# Fitting a nanobody to interleukin-27 subunit beta-like

How does a binder grip a surface with few charges to pair with? This site on the eutherian interleukin-27 subunit beta-like protein presents strands bearing I40, T84, V86 and F95, and loops bearing P36, P61, P88 and W89. Burying such nonpolar groups takes a partner of matching shape, here a 119-residue nanobody. All structures and binding effects below are computed estimates that only experiments could confirm.

Target: PPAAPALPRVRCRAPRYPVAVDCSWTLPSALSTTRPVAFIATYRLGMAAHEESRPCLQPTPEATSCSIEDIRMFSLAPYVLNVTAVHPWGASSSFLPFKAENI

Starting nanobody: QVKLQESGGGLVQPGESLTLSCAVSVRVLSVLIMGWYRQAPGKQREMVASITFFGIKLYLDSVKGRFTVSRDNTKNTVKLQMNSLKPEDTAIYYCNALLFEGYGPRRYWGQGTQVTVSS

Modelled complex:
């Protein structure tokens, strides 16, 4: 049986806060190099389950980066980015909370 | 509540075809992977075919070229076209869906549909 999918290692930066947050990720292991992998990147503002997730803008589903462009200044709640790697036999998700002014 | 409902199983002769269908009852489109597993008596359940939201497919080696998986993302329906059926394909076939929920991916199973290929 195929191995479980590796978790994406995610990082985000905001070099010109509050214009945008740029996030990128890698998959540890060469296991994903032999078959296409697609990603779904989303974010929400705050930890509450009822908050709607919004897309983190990816140029293509295979891209390993995305951008959040509508940053709320001085938000008390953290952003939570989710990146899900999707393989035919499984998926894995990473969650990264951050405050845009701290990155 | 997430429910998976399979249909399309039955009794056929070798060389014939069947189409299995499964609908996932969910209102929010978050179905990452849909697919089909099978289990024959005394054997372990095995993946037969899988298809991601983006259309990437995987097949069990023994069914490649004979089976085709497809999905309709609007209806959250997955189908398995089974051609050139052989007695060794006899099994209970289970629909499977991997959904993204607030805490990450979660896997759901149907109750199964019997496919019998008489020798």
């Amino acid at each position: 049986p195929p191995a479980a999918p590796a978790l994406p290692r995610v990082r985000c930066r905001a070099p010109r806060y509050p214009v945008a947050v740029d996030c990128s990720w890698t998959l540890p292991s060469a296991l994903s190099t032999t078959r296409p992998v697609a990603f779904i990147a989303t974010y929400r503002l705050g930890m509450a389950a009822h908050e709607e997730s919004r897309p983190c803008l990816q140029p293509t589903p295979e891209a390993t980066s995305c951008s959040i462009e509508d940053i709320r200044m001085f938000s008390l709640a953290p952003y939570v980015l989710n990146v899900t790697a999707v393989h035919p036999w499984g998926a894995s998700s990473s969650f990264l909370p951050f405050k845009a002014e701290n990155i | 509540q997430v429910k998976l409902q399979e249909s399309g199983g039955g009794l056929v002769q070798p060389g014939e075809s069947l189409t299995l269908s499964c609908a996932v009852s969910v209102r929010v489109l978050s179905v990452l992977i849909m697919g089909w597993y099978r289990q024959a008596p005394g054997k372990q359940r095995e993946m037969v075919a899988s298809i991601t939201f983006f259309g990437i497919k995987l097949y069990l080696d023994s069914v490649k070229g004979r089976f085709t998986v497809s999905r309709d993302n609007t209806k959250n329906t997955v189908k398995l076209q089974m051609n050139s059926l052989k007695p060794e394909d006899t099994a209970i076939y289970y629909c499977n869906a991997l959904l993204f929920e607030g805490y990450g991916p979660r896997r759901y199973w149907g109750q199964g549909t019997q496919v019998t290929v008489s020798s």

Numbering runs sequentially along each chain, without an antibody scheme. Every substitution is made in the nanobody and compared with the baseline, the best design so far.

## F100L

What happens when F100 in CDR3 becomes leucine? The substitution is predicted to strengthen binding. Phenylalanine lies against target N82 and F95, whereas leucine meets T84, and binder F54 gains contact with target V86. A smaller, nonaromatic group may sit more comfortably on these strands. F100L joins the baseline.

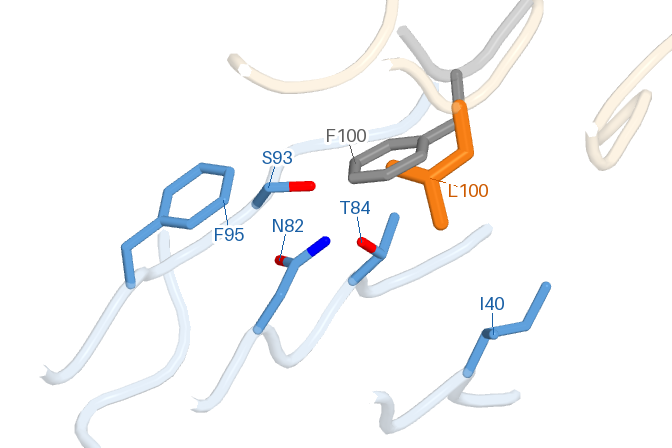
F100L near target N82, T84 and F95, with the old side chain gray, the new one orange and target residues blue. Dashes in these pictures mark polar contacts in a single prediction; a bond that most other predictions lack is treated as absent in the text.

## Y103G

Does it matter if Y103 in CDR3 becomes glycine? By the model, the nanobody is about as likely to bind as before. Tyrosine rests on target A49, while glycine only grazes A49 and F95, so the ring seems to contribute little. The baseline keeps tyrosine.

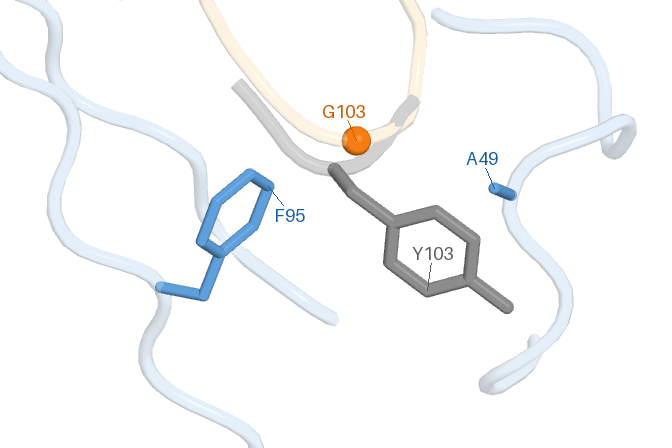
Y103G beside target A49 and F95.

## L58Q

How does a polar glutamine fare in place of CDR2's L58? Predicted binding is essentially unchanged. Both side chains touch target P88 and W89, and binder S50 adds nonpolar contact with P88. Glutamine's methylene groups may stand in for leucine, but the substitution is not kept.

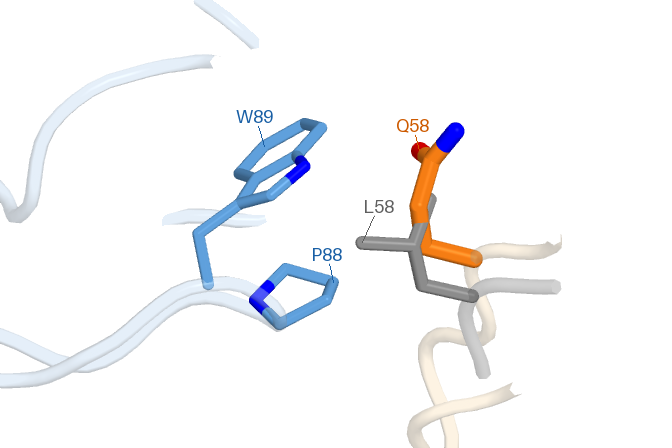
L58Q beside target P88 and W89.

## L58A

And if L58 is shortened to alanine? This design is more likely to bind, by the model. Alanine still reaches target P88 and W89. Binder framework residue M47 now meets W89, while binder S50 and T52 gain contacts with target P88 and H87, respectively, though binder F54 leaves target V86. A minimal side chain probably lets its neighbors settle around this target loop. L58A is carried forward.

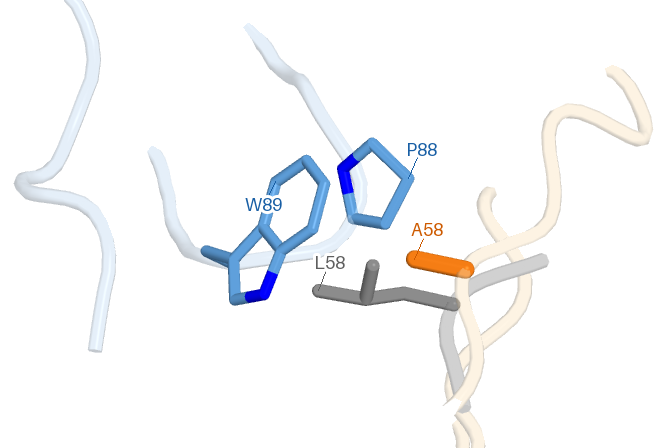
L58A beside target P88 and W89.

## L32I

What comes of exchanging L32 in CDR1 for its isomer, isoleucine? The model finds about the same likelihood of binding. Leucine spans target I40 and V86, but isoleucine keeps only I40. Gains elsewhere, such as binder I33 against target P88, may offset losses such as binder L98 against target G90. Leucine stays.

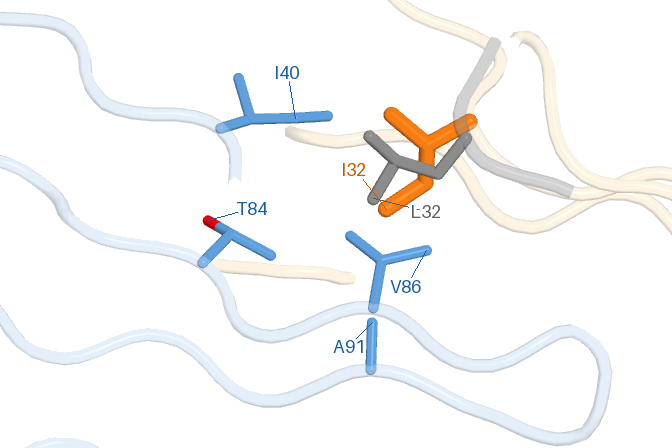
L32I near target I40, T84, V86 and A91.

## F54A

What if F54 in CDR2 is cut back to alanine? Stronger binding is predicted. Phenylalanine contacts target A38, I40 and P61, whereas alanine merely brushes A38 and P61. The neighboring binder residue F53 now reaches P61, suggesting that the adjacent rings were competing for room. F54A enters the baseline.

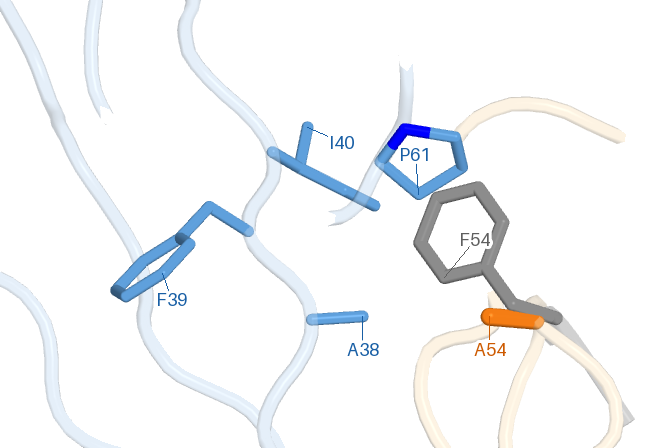
F54A near target A38, F39, I40 and P61.

## A58V

How does valine compare with alanine at CDR2 position 58? It makes the nanobody far less likely to bind, by the model. Valine keeps target P88 but loses W89, as does binder M47, although binder I33 gains P88. Size alone cannot explain this, since leucine and glutamine both reach W89. Valine's branch next to the backbone may be the obstacle. Alanine remains.

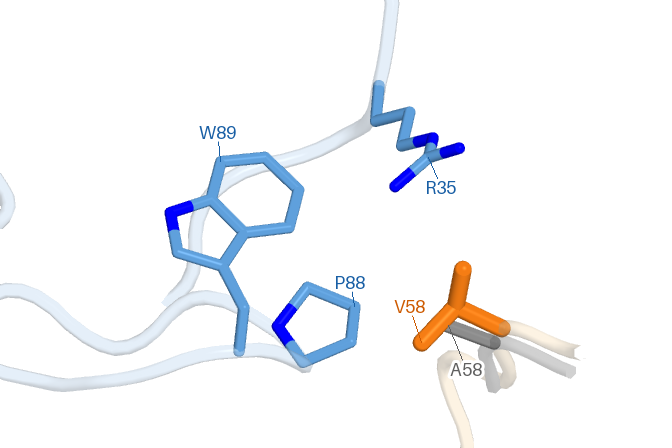
A58V near target R35, P88 and W89.

## G104V

What does valine do in place of G104 in CDR3? It is predicted to weaken binding. Glycine skims target S93 and F95, while valine finds no lasting contact. Binder Y103 trades target A49 for a hydrogen bond to R44, and binder L32 loses target I40. The loop may depend on a backbone shape that glycine adopts most easily, so glycine is retained.

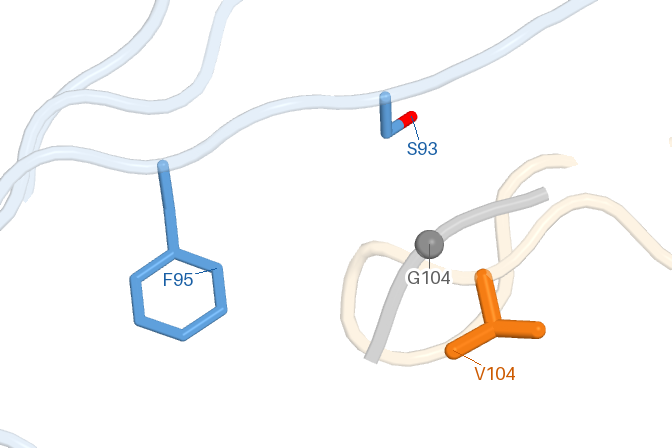
G104V near target S93 and F95.

## L32Y

What follows when CDR1's L32 becomes tyrosine? Predicted binding weakens sharply. Leucine nestles against target I40 and V86, but the tyrosine variant cannot be placed reliably on the target, so its contacts are unknown. Given that isoleucine is tolerated, the ring may simply be too bulky. The baseline stands.

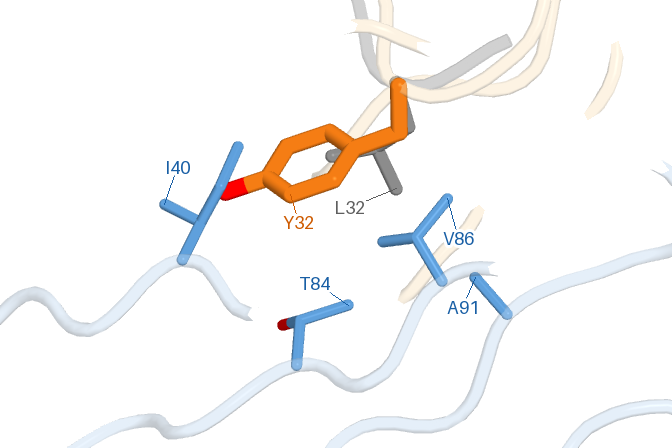
L32Y laid onto the earlier design's pose, near target I40, T84, V86 and A91.

## G102R

How does the complex respond to arginine at G102 in CDR3? Binding is predicted to stay about level. Glycine lightly touches target R44, A49 and F95. Arginine lies along R44 and hydrogen-bonds to the backbone of target M47 and A48, while binder Y103 loses target A49. That loss and repulsion from the positive R44 may cancel the new bonds. Arginine is not adopted.

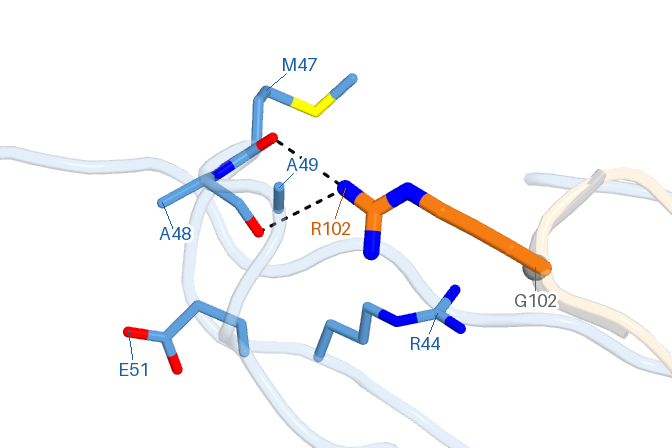
G102R near target R44, M47, A48 and A49.

## I56M

What changes when I56 in CDR2 becomes methionine? The design is neither clearly more nor less likely to bind, by the model. Isoleucine touches target P36 and P88, and the longer, flexible methionine adds V37 and A38. Meanwhile binder L98 loses target G90. The wider reach brings no evident net benefit, and isoleucine stays.

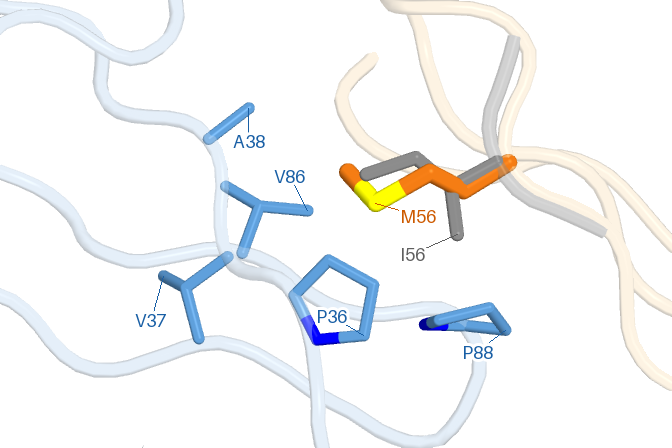
I56M near target P36, V37, A38 and P88.

## Y103G with L58A and F54A in place

How does Y103G in CDR3 behave now that CDR2 has changed? Once again, predicted binding holds steady. Tyrosine's contact with target A49 gives way to glycine's glancing approach to A49 and F95. The ring appears dispensable in both settings, but removing it gains nothing and the baseline is unchanged.

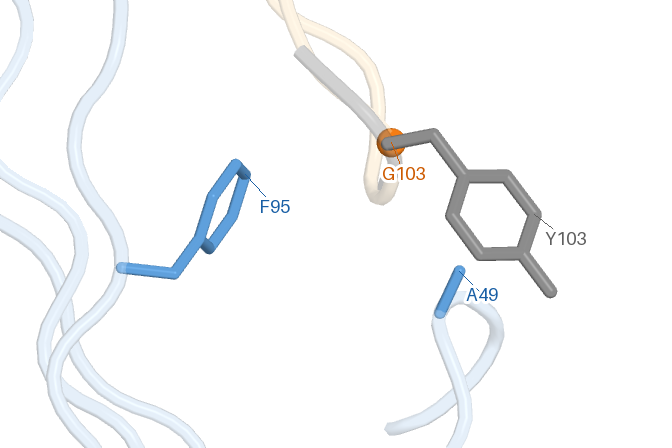
Y103G beside target A49 and F95.

## I33F

What about phenylalanine for I33 in CDR1? By the model, this nanobody is much less likely to bind. Isoleucine sits against target V86 and G90, whereas the variant yields no dependable binding arrangement. Glycine has no side chain, so I33 lies close to the target's backbone, where a rigid ring may not fit. Isoleucine is kept.

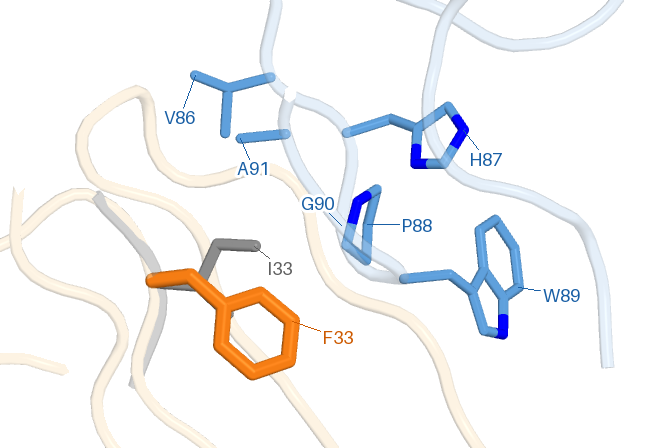
I33F laid onto the earlier design's pose, near target V86, P88 and G90.

## F53I

What is the effect of replacing CDR2's F53 with isoleucine? Weaker binding is predicted. Phenylalanine covers target A38, F39, I40, P61 and V86, of which isoleucine retains only I40. Both residues are hydrophobic, so the ring's breadth is probably what suits this patch. The baseline keeps F53.

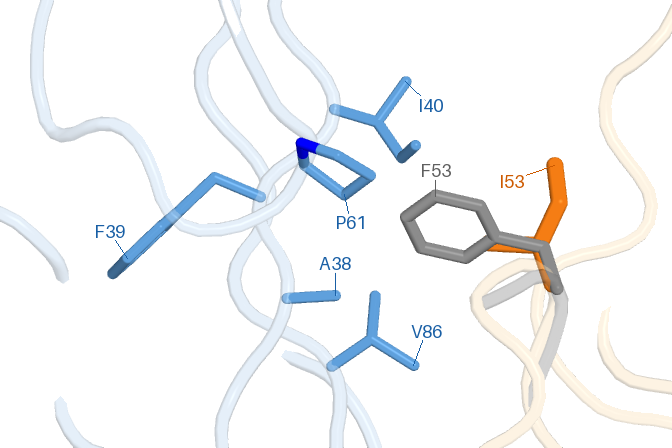
F53I near target A38, F39, I40, P61 and V86.

## G102K

How does lysine fare at G102 in CDR3? It leaves predicted binding much as it was. In place of glycine's faint contacts, lysine rests against target R44, without arginine's backbone hydrogen bonds, and binder Y103 again loses target A49. This position seems to accept long, positive side chains without profiting from them. Glycine stays.

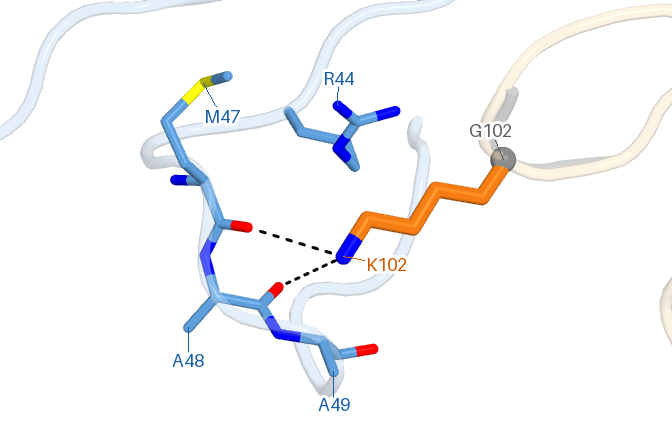
G102K near target R44, M47, A48 and A49.

## G104K

And lysine at G104, also in CDR3? It is predicted to weaken binding greatly. Glycine's light touch on target S93 and F95 disappears, and lysine finds no steady partner. Binder Y103 hydrogen-bonds to target R44, and binder I33 and I56 gain target P88 and V37, respectively, so the contacts alone hardly explain so large a drop. With valine also unfavorable, a need for glycine's flexibility is plausible. G104 is retained.

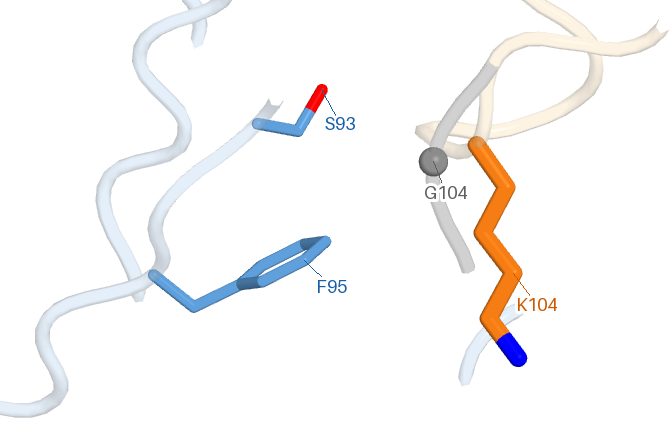
G104K near target S93 and F95.

## What this target wants from a binder

The best design overall carries F54A/L58A/F100L. By the model, it is far more likely to bind than the starting nanobody, and its interface is predicted with confidence.

Final nanobody: QVKLQESGGGLVQPGESLTLSCAVSVRVLSVLIMGWYRQAPGKQREMVASITFAGIKAYLDSVKGRFTVSRDNTKNTVKLQMNSLKPEDTAIYYCNALLLEGYGPRRYWGQGTQVTVSS

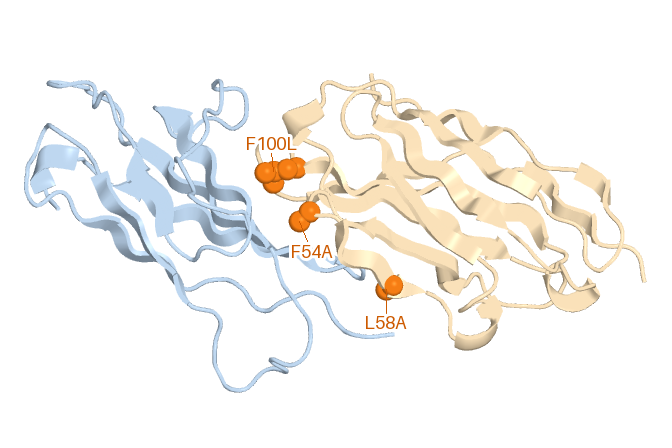
The whole final complex, with the target pale blue, the binder pale orange and side chains that differ from the start as orange spheres.

The predictions favor a closely fitted, mostly nonpolar interface. In CDR2, they favor a broad ring at binder position 53, over target A38, F39, I40, P61 and V86, with a small alanine beside it at 54. Alanine is also preferred at 58, where it and binder M47 meet target W89. Binder S50, T52 and I56 surround target P88, with S50 hydrogen-bonding to its backbone.

In CDR1, the predictions favor medium-sized aliphatic residues at 32 and 33, against target I40, V86 and G90. In CDR3, they favor leucine at 100, against target T84, and glycine at 104. Binder L98 and P105 also meet the target around A91, though neither is varied here.

The changes to avoid, by the model, are aromatic rings at binder positions 32 and 33, loss of the ring at 53, valine at 58, and valine or lysine at 104. Positions 56, 102 and 103 tolerate the substitutions tried, with no predicted gain. On this surface, fit appears to matter more than added contact.